# Mutating a minibinder against a PIN domain protein

The target is a PIN domain-containing protein from Xanthomonadales.

Target sequence: MSAQPPRIVLDSNVCLDLFAFQAPDLAPLLAALHSGAIEAVTDVECRAEWQRVLTYPQLKLDPAARERSLLDYDRWLRVLAHDADAQTVALPRCADPDDQKFLELALAANARWLLTRDHALLVLGRRTARAGLFEILTARAWVALRNLRGDTATPA

Starting binder sequence: QSAREELRELREEYRAYYEEMIRFLRAALASGGGNTAEVRAALAEFEEQDREFEREFDRMERALSQ

Predicted complex (target, then binder):
């Protein structure tokens, strides 16, 4: 009754798959967002990356698709304000420094999952899970596992 | 010790992560746990990523040896 939905952080590539490319394999993730079973969160820095990514010409997004993607992101991801330095000492360092902000957001939001396709983030998932912080998964893995483990991955 | 040792440690960490996920998903598929199509898609994704990342690590190791 008083429990808040678990929080989830989506990196920019997962957001592309959900909102720009509308990957059908991720429909259960989108349904979980729409139903409120999970709460997707972002912050100013991660949202700024999203805005930049949508302008990349290699994505070949027409202006209408770009605008829909911007609107969908802002509709379904809640912007959080947080102290970027709080608790970051406990986080592993990502080999790609541009991705460190997603780890910081996941910690600050007390998220249960960080979803990504980036191998540099994925390999850190064993450390974050052992530290009792969050899991790092691909979006397809999250979809597959959501019913195998129930809706809770127990933090250690 | 150096970039080569760090690369090897990262490669081992990557292998451990993917191996655990693939093993879990294969067991789920064999036991009929979860949605079969979703488990197959996730398993195929991890198997493809595993092959791709091993090729990229091979390239990085060759680059460091030169």
């Amino acid at each position: 009754m008083s429990a808040q939905p678990p929080r989830i952080v989506l990196d920019s590539n997962v957001c592309l798959d959900l909102f720009a490319f509308q990957a059908p394999d991720l429909a259960p993730l989108l349904a979980a967002l729409h139903s409120g079973a999970i709460e997707a969160v972002t912050d100013v820095e991660c949202r700024a990356e999203w805005q930049r990514v949508l302008t990349y010409p290699q994505l070949k997004l027409d202006p209408a698709a770009r605008e829909r993607s911007l609107l969908d992101y802002d509709r379904w991801l809640r912007v959080l304000a947080h102290d970027a330095d709080a608790q970051t000492v406990a986080l592993p360092r990502c080999a790609d420094p541009d991705d460190q902000k997603f780890l910081e957001l996941a910690l600050a939001a007390n998220a249960r999952w960080l979803l990504t396709r980036d191998h540099a983030l994925l390999v850190l998932g064993r450390r974050t899970a052992r530290a009792g912080l969050f899991e790092i998964l691909t979006a397809r893995a999250w979809v597959a596992l959501r019913n195998l483990r129930g809706d809770t991955a127990t933090p250690a | 010790q150096s970039a080569r040792e760090e690369l090897r440690e990262l490669r081992e960490e990557y292998r451990a992560y993917y191996e655990e996920m693939i093993r879990f998903l294969r067991a789920a598929l064999a036991s009929g746990g979860g949605n079969t199509a979703e488990v197959r898609a996730a398993l195929a994704e991890f198997e493809e990523q595993d092959r791709e990342f091993e090729r990229e690590f091979d390239r990085m190791e060759r680059a460091l040896s030169q």

All structures here are computed, and every effect on binding is predicted from them rather than measured.

## 1. L25F+F46Y

In the starting binder, L25 on helix 1 rests against target L145, and F46 on helix 2 against target A141. Mutating both is computed to be favorable, and this variant becomes the reference.

F25 reaches target A141 as well as L145. Y46 keeps the A141 contact, lies against target T138 and hydrogen-bonds to its backbone. Elsewhere, binder E13 meets target V123, while binder Y18 and E38 gain hydrogen bonds to target H119 and N147, respectively. Broader nonpolar packing and the new hydroxyl may both help, but their effects cannot be separated here.

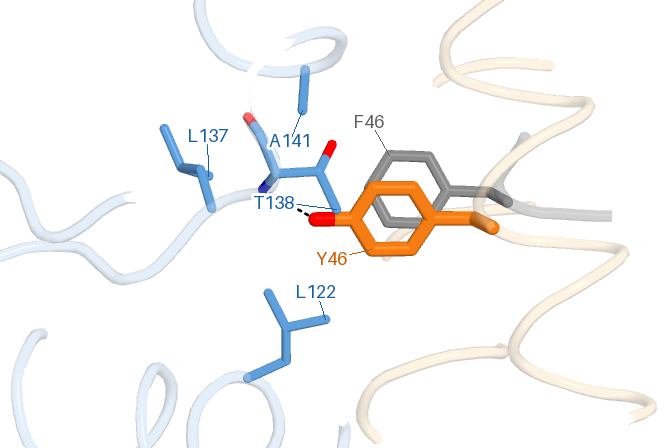
F46Y beside target L122, L137, T138 and A141, with the old side chain in gray, the new one in orange and target residues in blue. In every panel, a dashed line is a polar contact in that particular model; some don't hold up in repeat predictions, and the text doesn't count them.

## 2. Y17F

Binder Y17, on helix 1, lies against target L122, V123 and R126. Predicted affinity is lower without its hydroxyl, so the reference stands.

F17 touches the same residues. Binder A16 gains contact with target R126, and binder E13 loses target V123, but these shifts do not clearly explain the result.

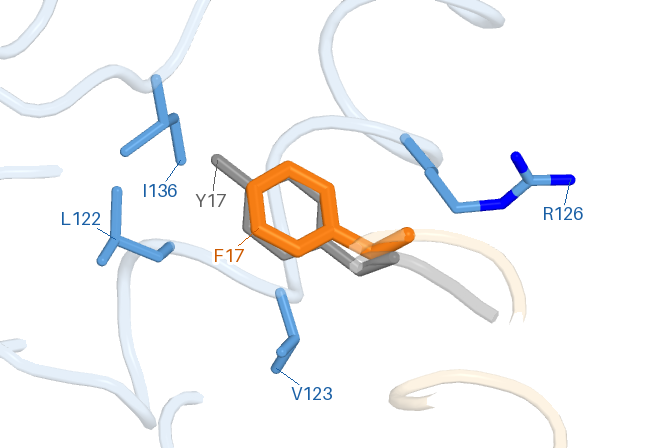
Y17F with target L122, V123, R126 and I136.

## 3. A42Y

Binder A42, on helix 2, only grazes target R140, A141 and A144. Tyrosine here is predicted to be very harmful and is not kept.

The variant cannot be placed reliably on the target. Sparse contact need not mean spare room: alanine probably lets the helix approach more closely than a bulky ring would allow.

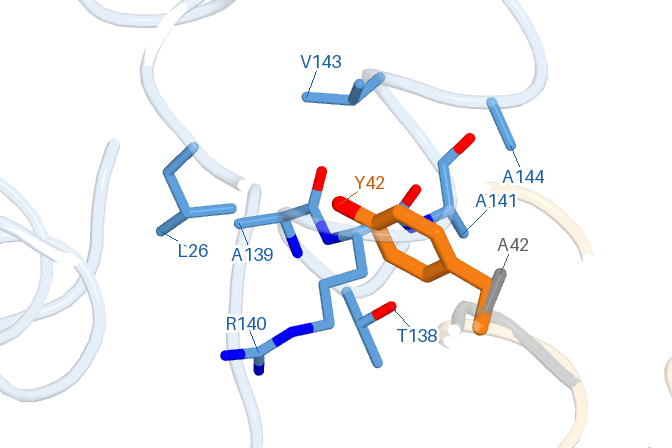
A42Y superimposed on the reference pose, near target R140, A141 and A144.

## 4. G33A

G33 sits in a binder loop, just within reach of target L148. The alanine variant outperforms the reference in silico and replaces it.

A33 still only brushes L148, and binder A28 loses its packing against that residue, so the contacts do not account for the gain. Alanine restricts the backbone more than glycine does and may steady the loop.

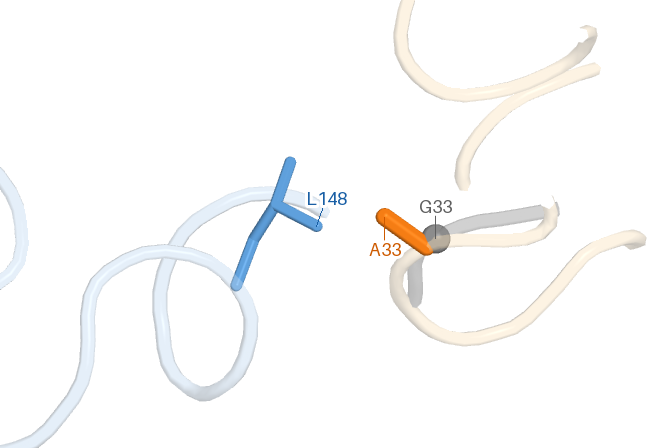
G33A next to target L148.

## 5. E45K+F53Y

On binder helix 2, E45 forms a salt bridge with target R140 and a hydrogen bond with T138, packing against both. Binder F53 touches target H119. Together, the mutations are expected to reduce affinity sharply, and neither is retained.

No dependable binding arrangement emerges. A lysine facing the positive target R140 is a plausible cause, although F53Y could also contribute.

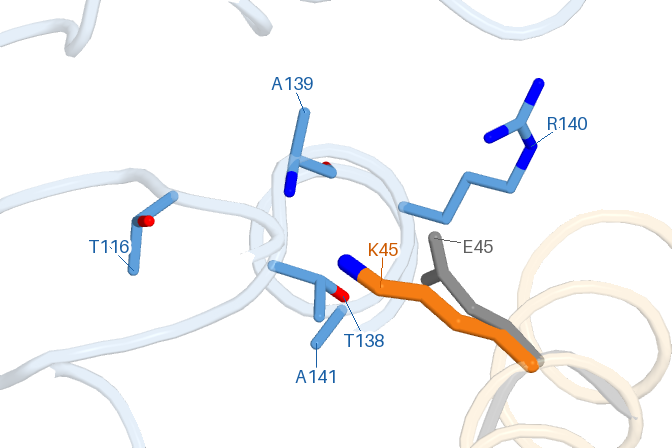
E45K overlaid on the reference pose, with target T138, R140 and A141.

## 6. A42G+Y46N

Binder A42 lightly touches target R140, A141 and A144, while binder Y46 covers target T138 and A141 and bonds to the T138 backbone. Shrinking both is computed to be strongly unfavorable, leaving the reference unchanged.

G42 only skims R140, and N46 makes no lasting target contact. Helix 1 contacts change too: binder E13 and Y17 lose target V123, and binder Y18 loses its bond to target H119. New contacts from binder E13, A16 and Y17 to target R127, R126 and the I136 backbone, respectively, apparently do not compensate. Asparagine is probably too short to replace tyrosine, and glycine may loosen the helix.

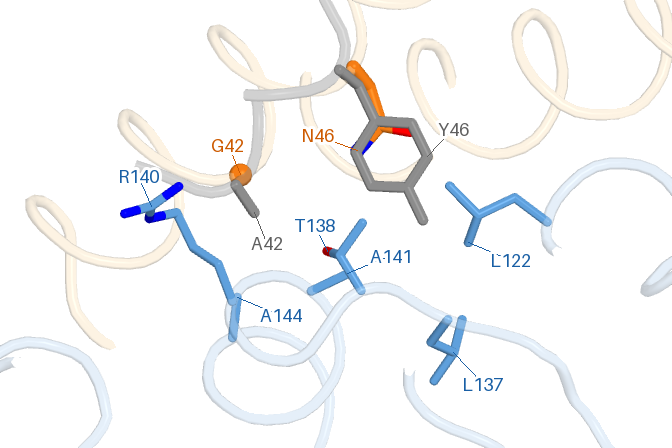
A42G+Y46N with target T138, R140, A141 and A144.

## 7. E45R

This mutation changes only binder E45, the partner of target T138 and R140. Predicted affinity is far lower, and glutamate stays.

The modeled complex is too uncertain to read contacts from. Arginine, like the lysine in variant 5, reverses the charge, which likely turns attraction to target R140 into repulsion.

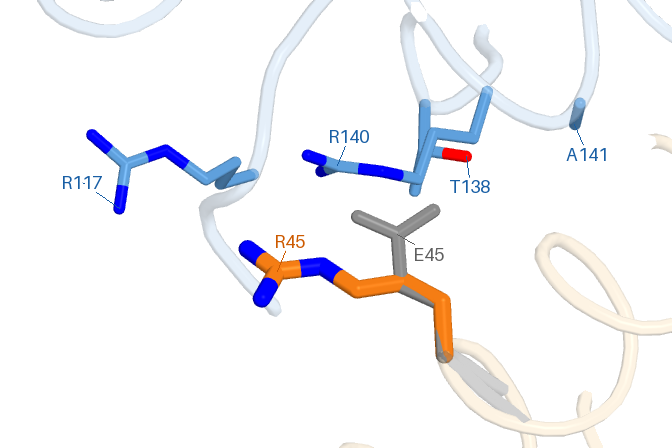
E45R placed on the reference pose, near target R117, T138, R140 and A141.

## 8. E13H+F25Y

On helix 1, binder E13 touches target V123 and forms a salt bridge with R127, while binder F25 sits against target A141 and L145. The double mutant underperforms badly in silico and is dropped.

Its position on the target is uncertain. Histidine gives up the negative charge, and tyrosine may push a hydroxyl into a nonpolar patch. Either or both could be responsible.

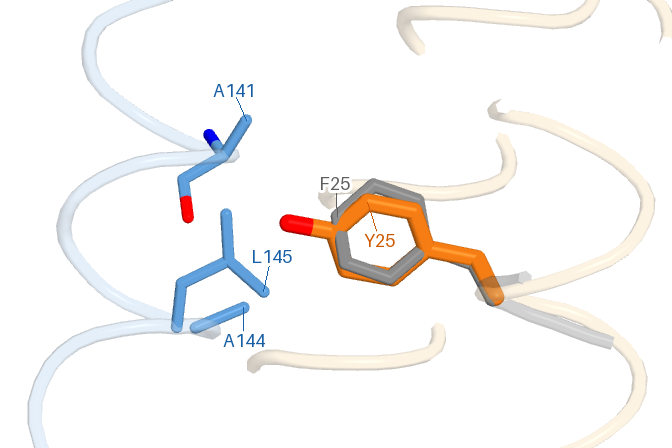
F25Y superimposed on the reference pose, with target A141, A144 and L145.

## 9. Y17F+A28L

Binder Y17 contacts target L122, V123 and R126. Farther along helix 1, A28 scarcely reaches target L148. This pair is expected to enhance affinity, and both mutations enter the reference.

F17 keeps the same partners, L28 now packs against target L148, and binder A42 settles onto target A141. Since Y17F alone was unfavorable in an earlier background, leucine's longer nonpolar reach is the likelier source of the gain, though A28L is not tested alone.

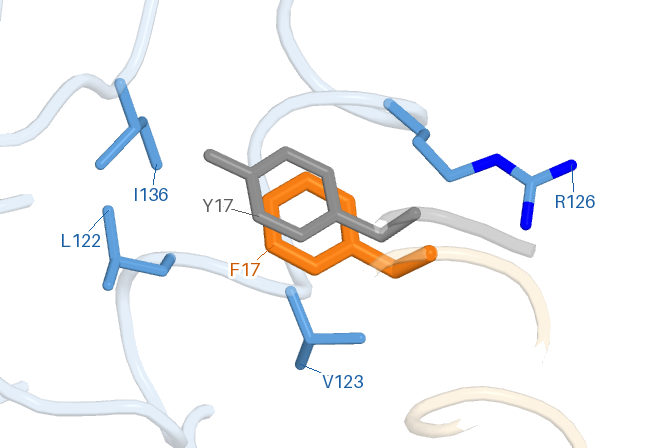
Y17F among target L122, V123, R126 and I136.

## 10. A42M

Binder A42 now rests directly on target A141. Methionine is computed to be highly unfavorable here, so alanine remains.

As with tyrosine, the model gives no trustworthy placement. Even a flexible side chain seems too large, suggesting that space is tight at this position.

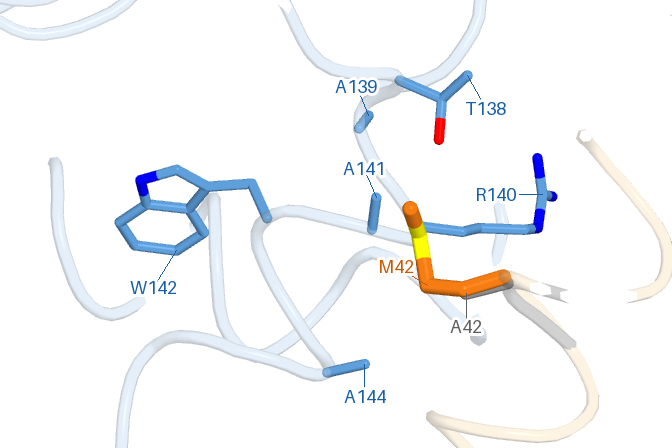
A42M overlaid on the reference pose, near target R140, A141 and A144.

## 11. G34V+Y46F

Binder G34, in the loop, makes glancing contact with target L148. Binder Y46 packs against target T138 and A141 and hydrogen-bonds to the T138 backbone. With both mutated, predicted affinity is much lower, and the reference holds.

No bound arrangement is predicted with confidence. Phenylalanine lacks the bonding hydroxyl, and branched valine may strain the loop. The starting design does dock with F46, so the hydroxyl's loss may not be the whole explanation.

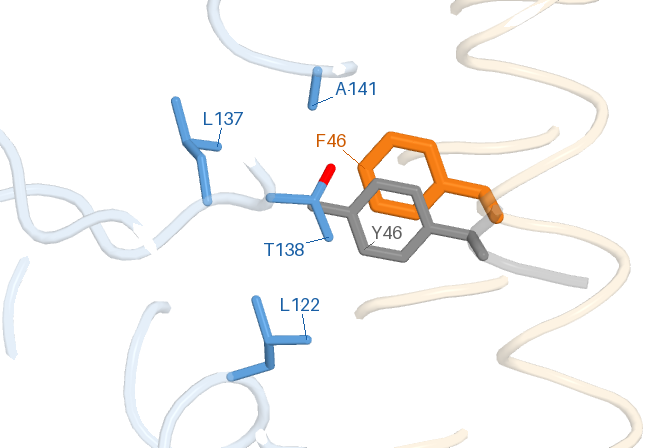
Y46F with target L122, L137, T138 and A141.

## 12. F53M

Binder F53, on helix 2, leans on target H119. Methionine is predicted to be helpful and is carried forward.

M53 has the same partner, so the contacts offer no clear explanation. A flexible chain may fit against the histidine more comfortably than a rigid ring.

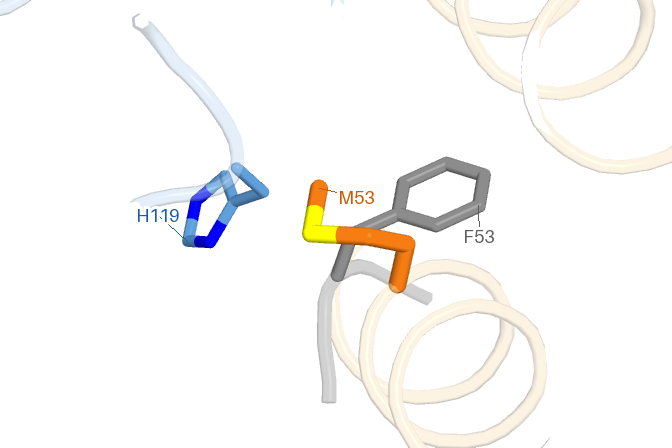
F53M beside target H119.

## 13. L28E

Binder L28 makes a nonpolar contact with target L148. The glutamate variant underperforms in silico and is set aside.

E28 hardly meets L148. A carboxylate is a poor partner for leucine, and the result supports the idea that hydrophobic packing here contributes to the gain in variant 9.

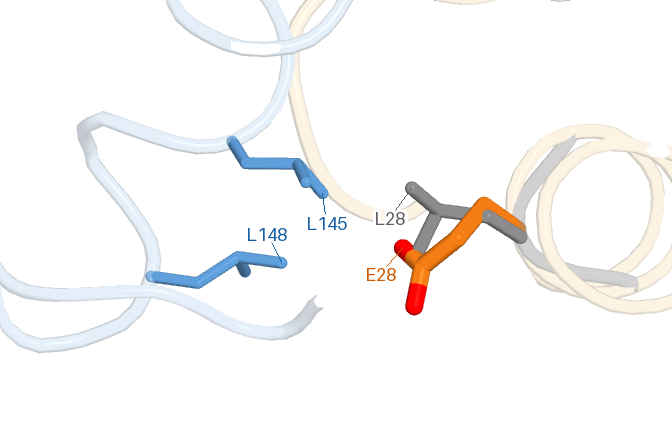
L28E with target L145 and L148.

## 14. Y46L

Binder Y46 supplies packing against target T138 and A141, plus the bond to the T138 backbone. Replacing it with leucine is expected to reduce affinity, so tyrosine is retained.

L46 only grazes T138, and binder A42 shifts from target A141 to R140. Hydrophobicity alone appears insufficient, as leucine has neither tyrosine's reach nor its hydroxyl.

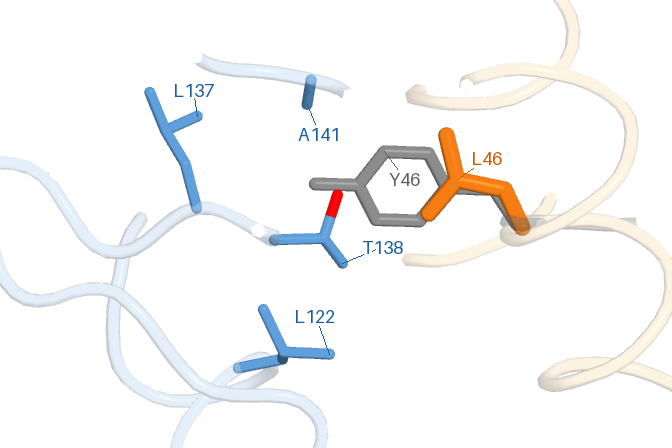
Y46L near target L122, L137, T138 and A141.

## 15. M53W

Binder M53 lies against target H119. Tryptophan is predicted to be harmful, and the reference keeps methionine.

W53 still touches H119, but binder E13 loses contact with target V123. The large ring may disturb how the binder sits, consistent with the earlier preference for methionine over phenylalanine.

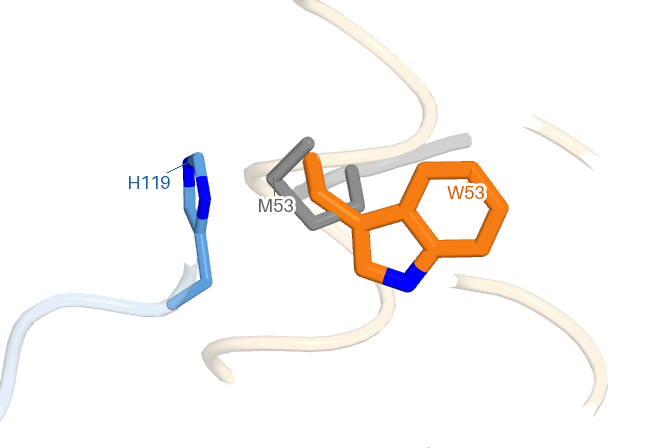
M53W next to target H119.

## 16. Q49L

Binder Q49, on helix 2, hydrogen-bonds to the backbone of target R117. Predicted affinity is higher with leucine, and this variant becomes the reference.

L49 gives up that bond and packs against target H119. Binder Y18 again hydrogen-bonds to H119, and binder E45 adds a salt bridge to target R117. The new packing and these neighboring polar contacts probably outweigh the lost bond.

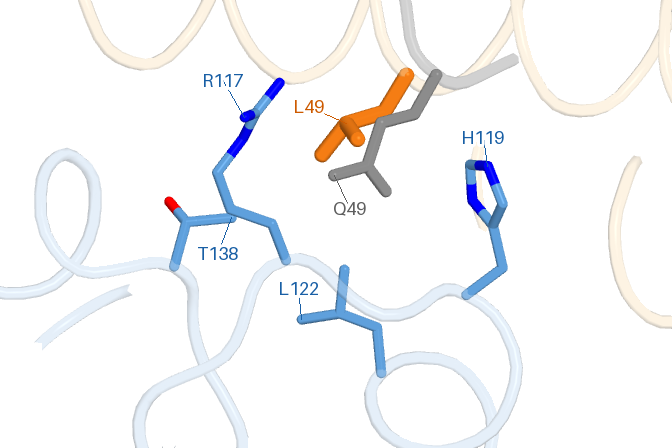
Q49L with target R117, H119, L122 and T138.

## 17. F25E+L28V

Binder F25 covers target A141 and L145, and binder L28 meets target L148. This combination is computed to be severely unfavorable and is discarded.

The variant has no reliable modeled position on the target. Glutamate would bring charge into a nonpolar patch, while valine may fall short of L148. Their separate effects are unknown.

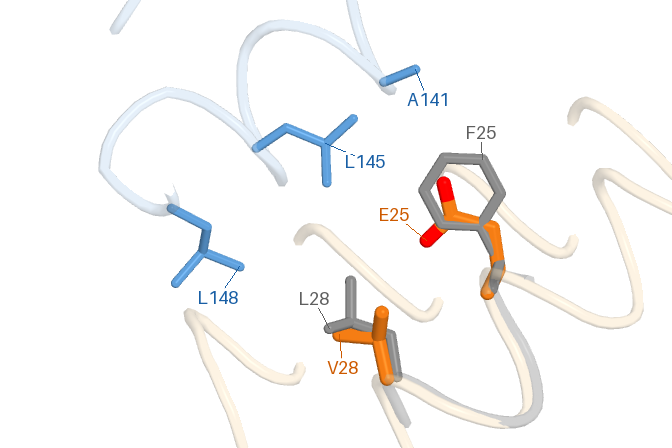
F25E+L28V placed on the reference pose, with target A141, L145 and L148.

## The resulting design

Variant 16 is the best overall, with predicted affinity far higher than that of the starting binder. It carries Y17F+L25F+A28L+G33A+F46Y+Q49L+F53M.

Final binder sequence: QSAREELRELREEYRAFYEEMIRFFRALLASGAGNTAEVRAALAEYEELDREMEREFDRMERALSQ

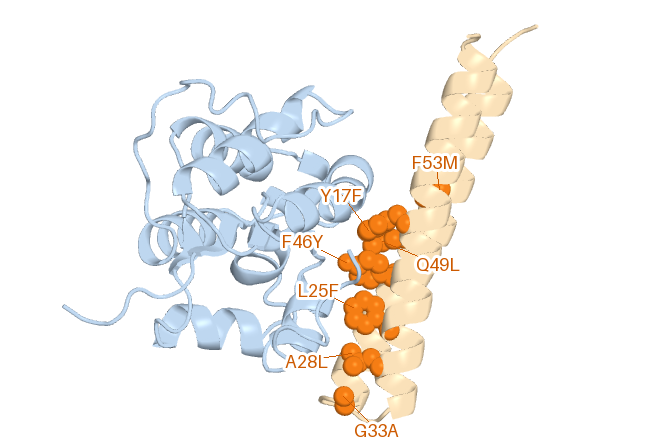
The final complex, with the target in pale blue, the binder in pale orange and side chains that differ from the start as orange spheres.

## What the predictions favor

On binder helix 1, the predictions favor substantial nonpolar side chains, F25 and L28, against target A141, L145 and L148. Binder F24 extends this patch toward the target's C-terminal tail, and binder E20 pairs with target R126, though neither is varied. An aromatic ring at binder position 17 covers target L122, V123 and R126, with no evidence that phenylalanine itself beats tyrosine.

On helix 2, they favor a small alanine at 42, a negative glutamate at 45 to pair with target R117 and R140, and tyrosine at 46 to reach the target T138 backbone. Around target H119, they favor leucine at binder position 49 and methionine at 53, alongside the hydrogen bond from binder Y18. In the binder loop, alanine is preferred to glycine at 33 despite making little contact.

The binder changes they disfavor are bulk at 42, positive charge at 45, shorter side chains at 46, glutamate at 28 and tryptophan at 53. Polar groups at 25, histidine at 13, valine at 34 and glycine at 42 also look risky, although that evidence comes only from paired mutations.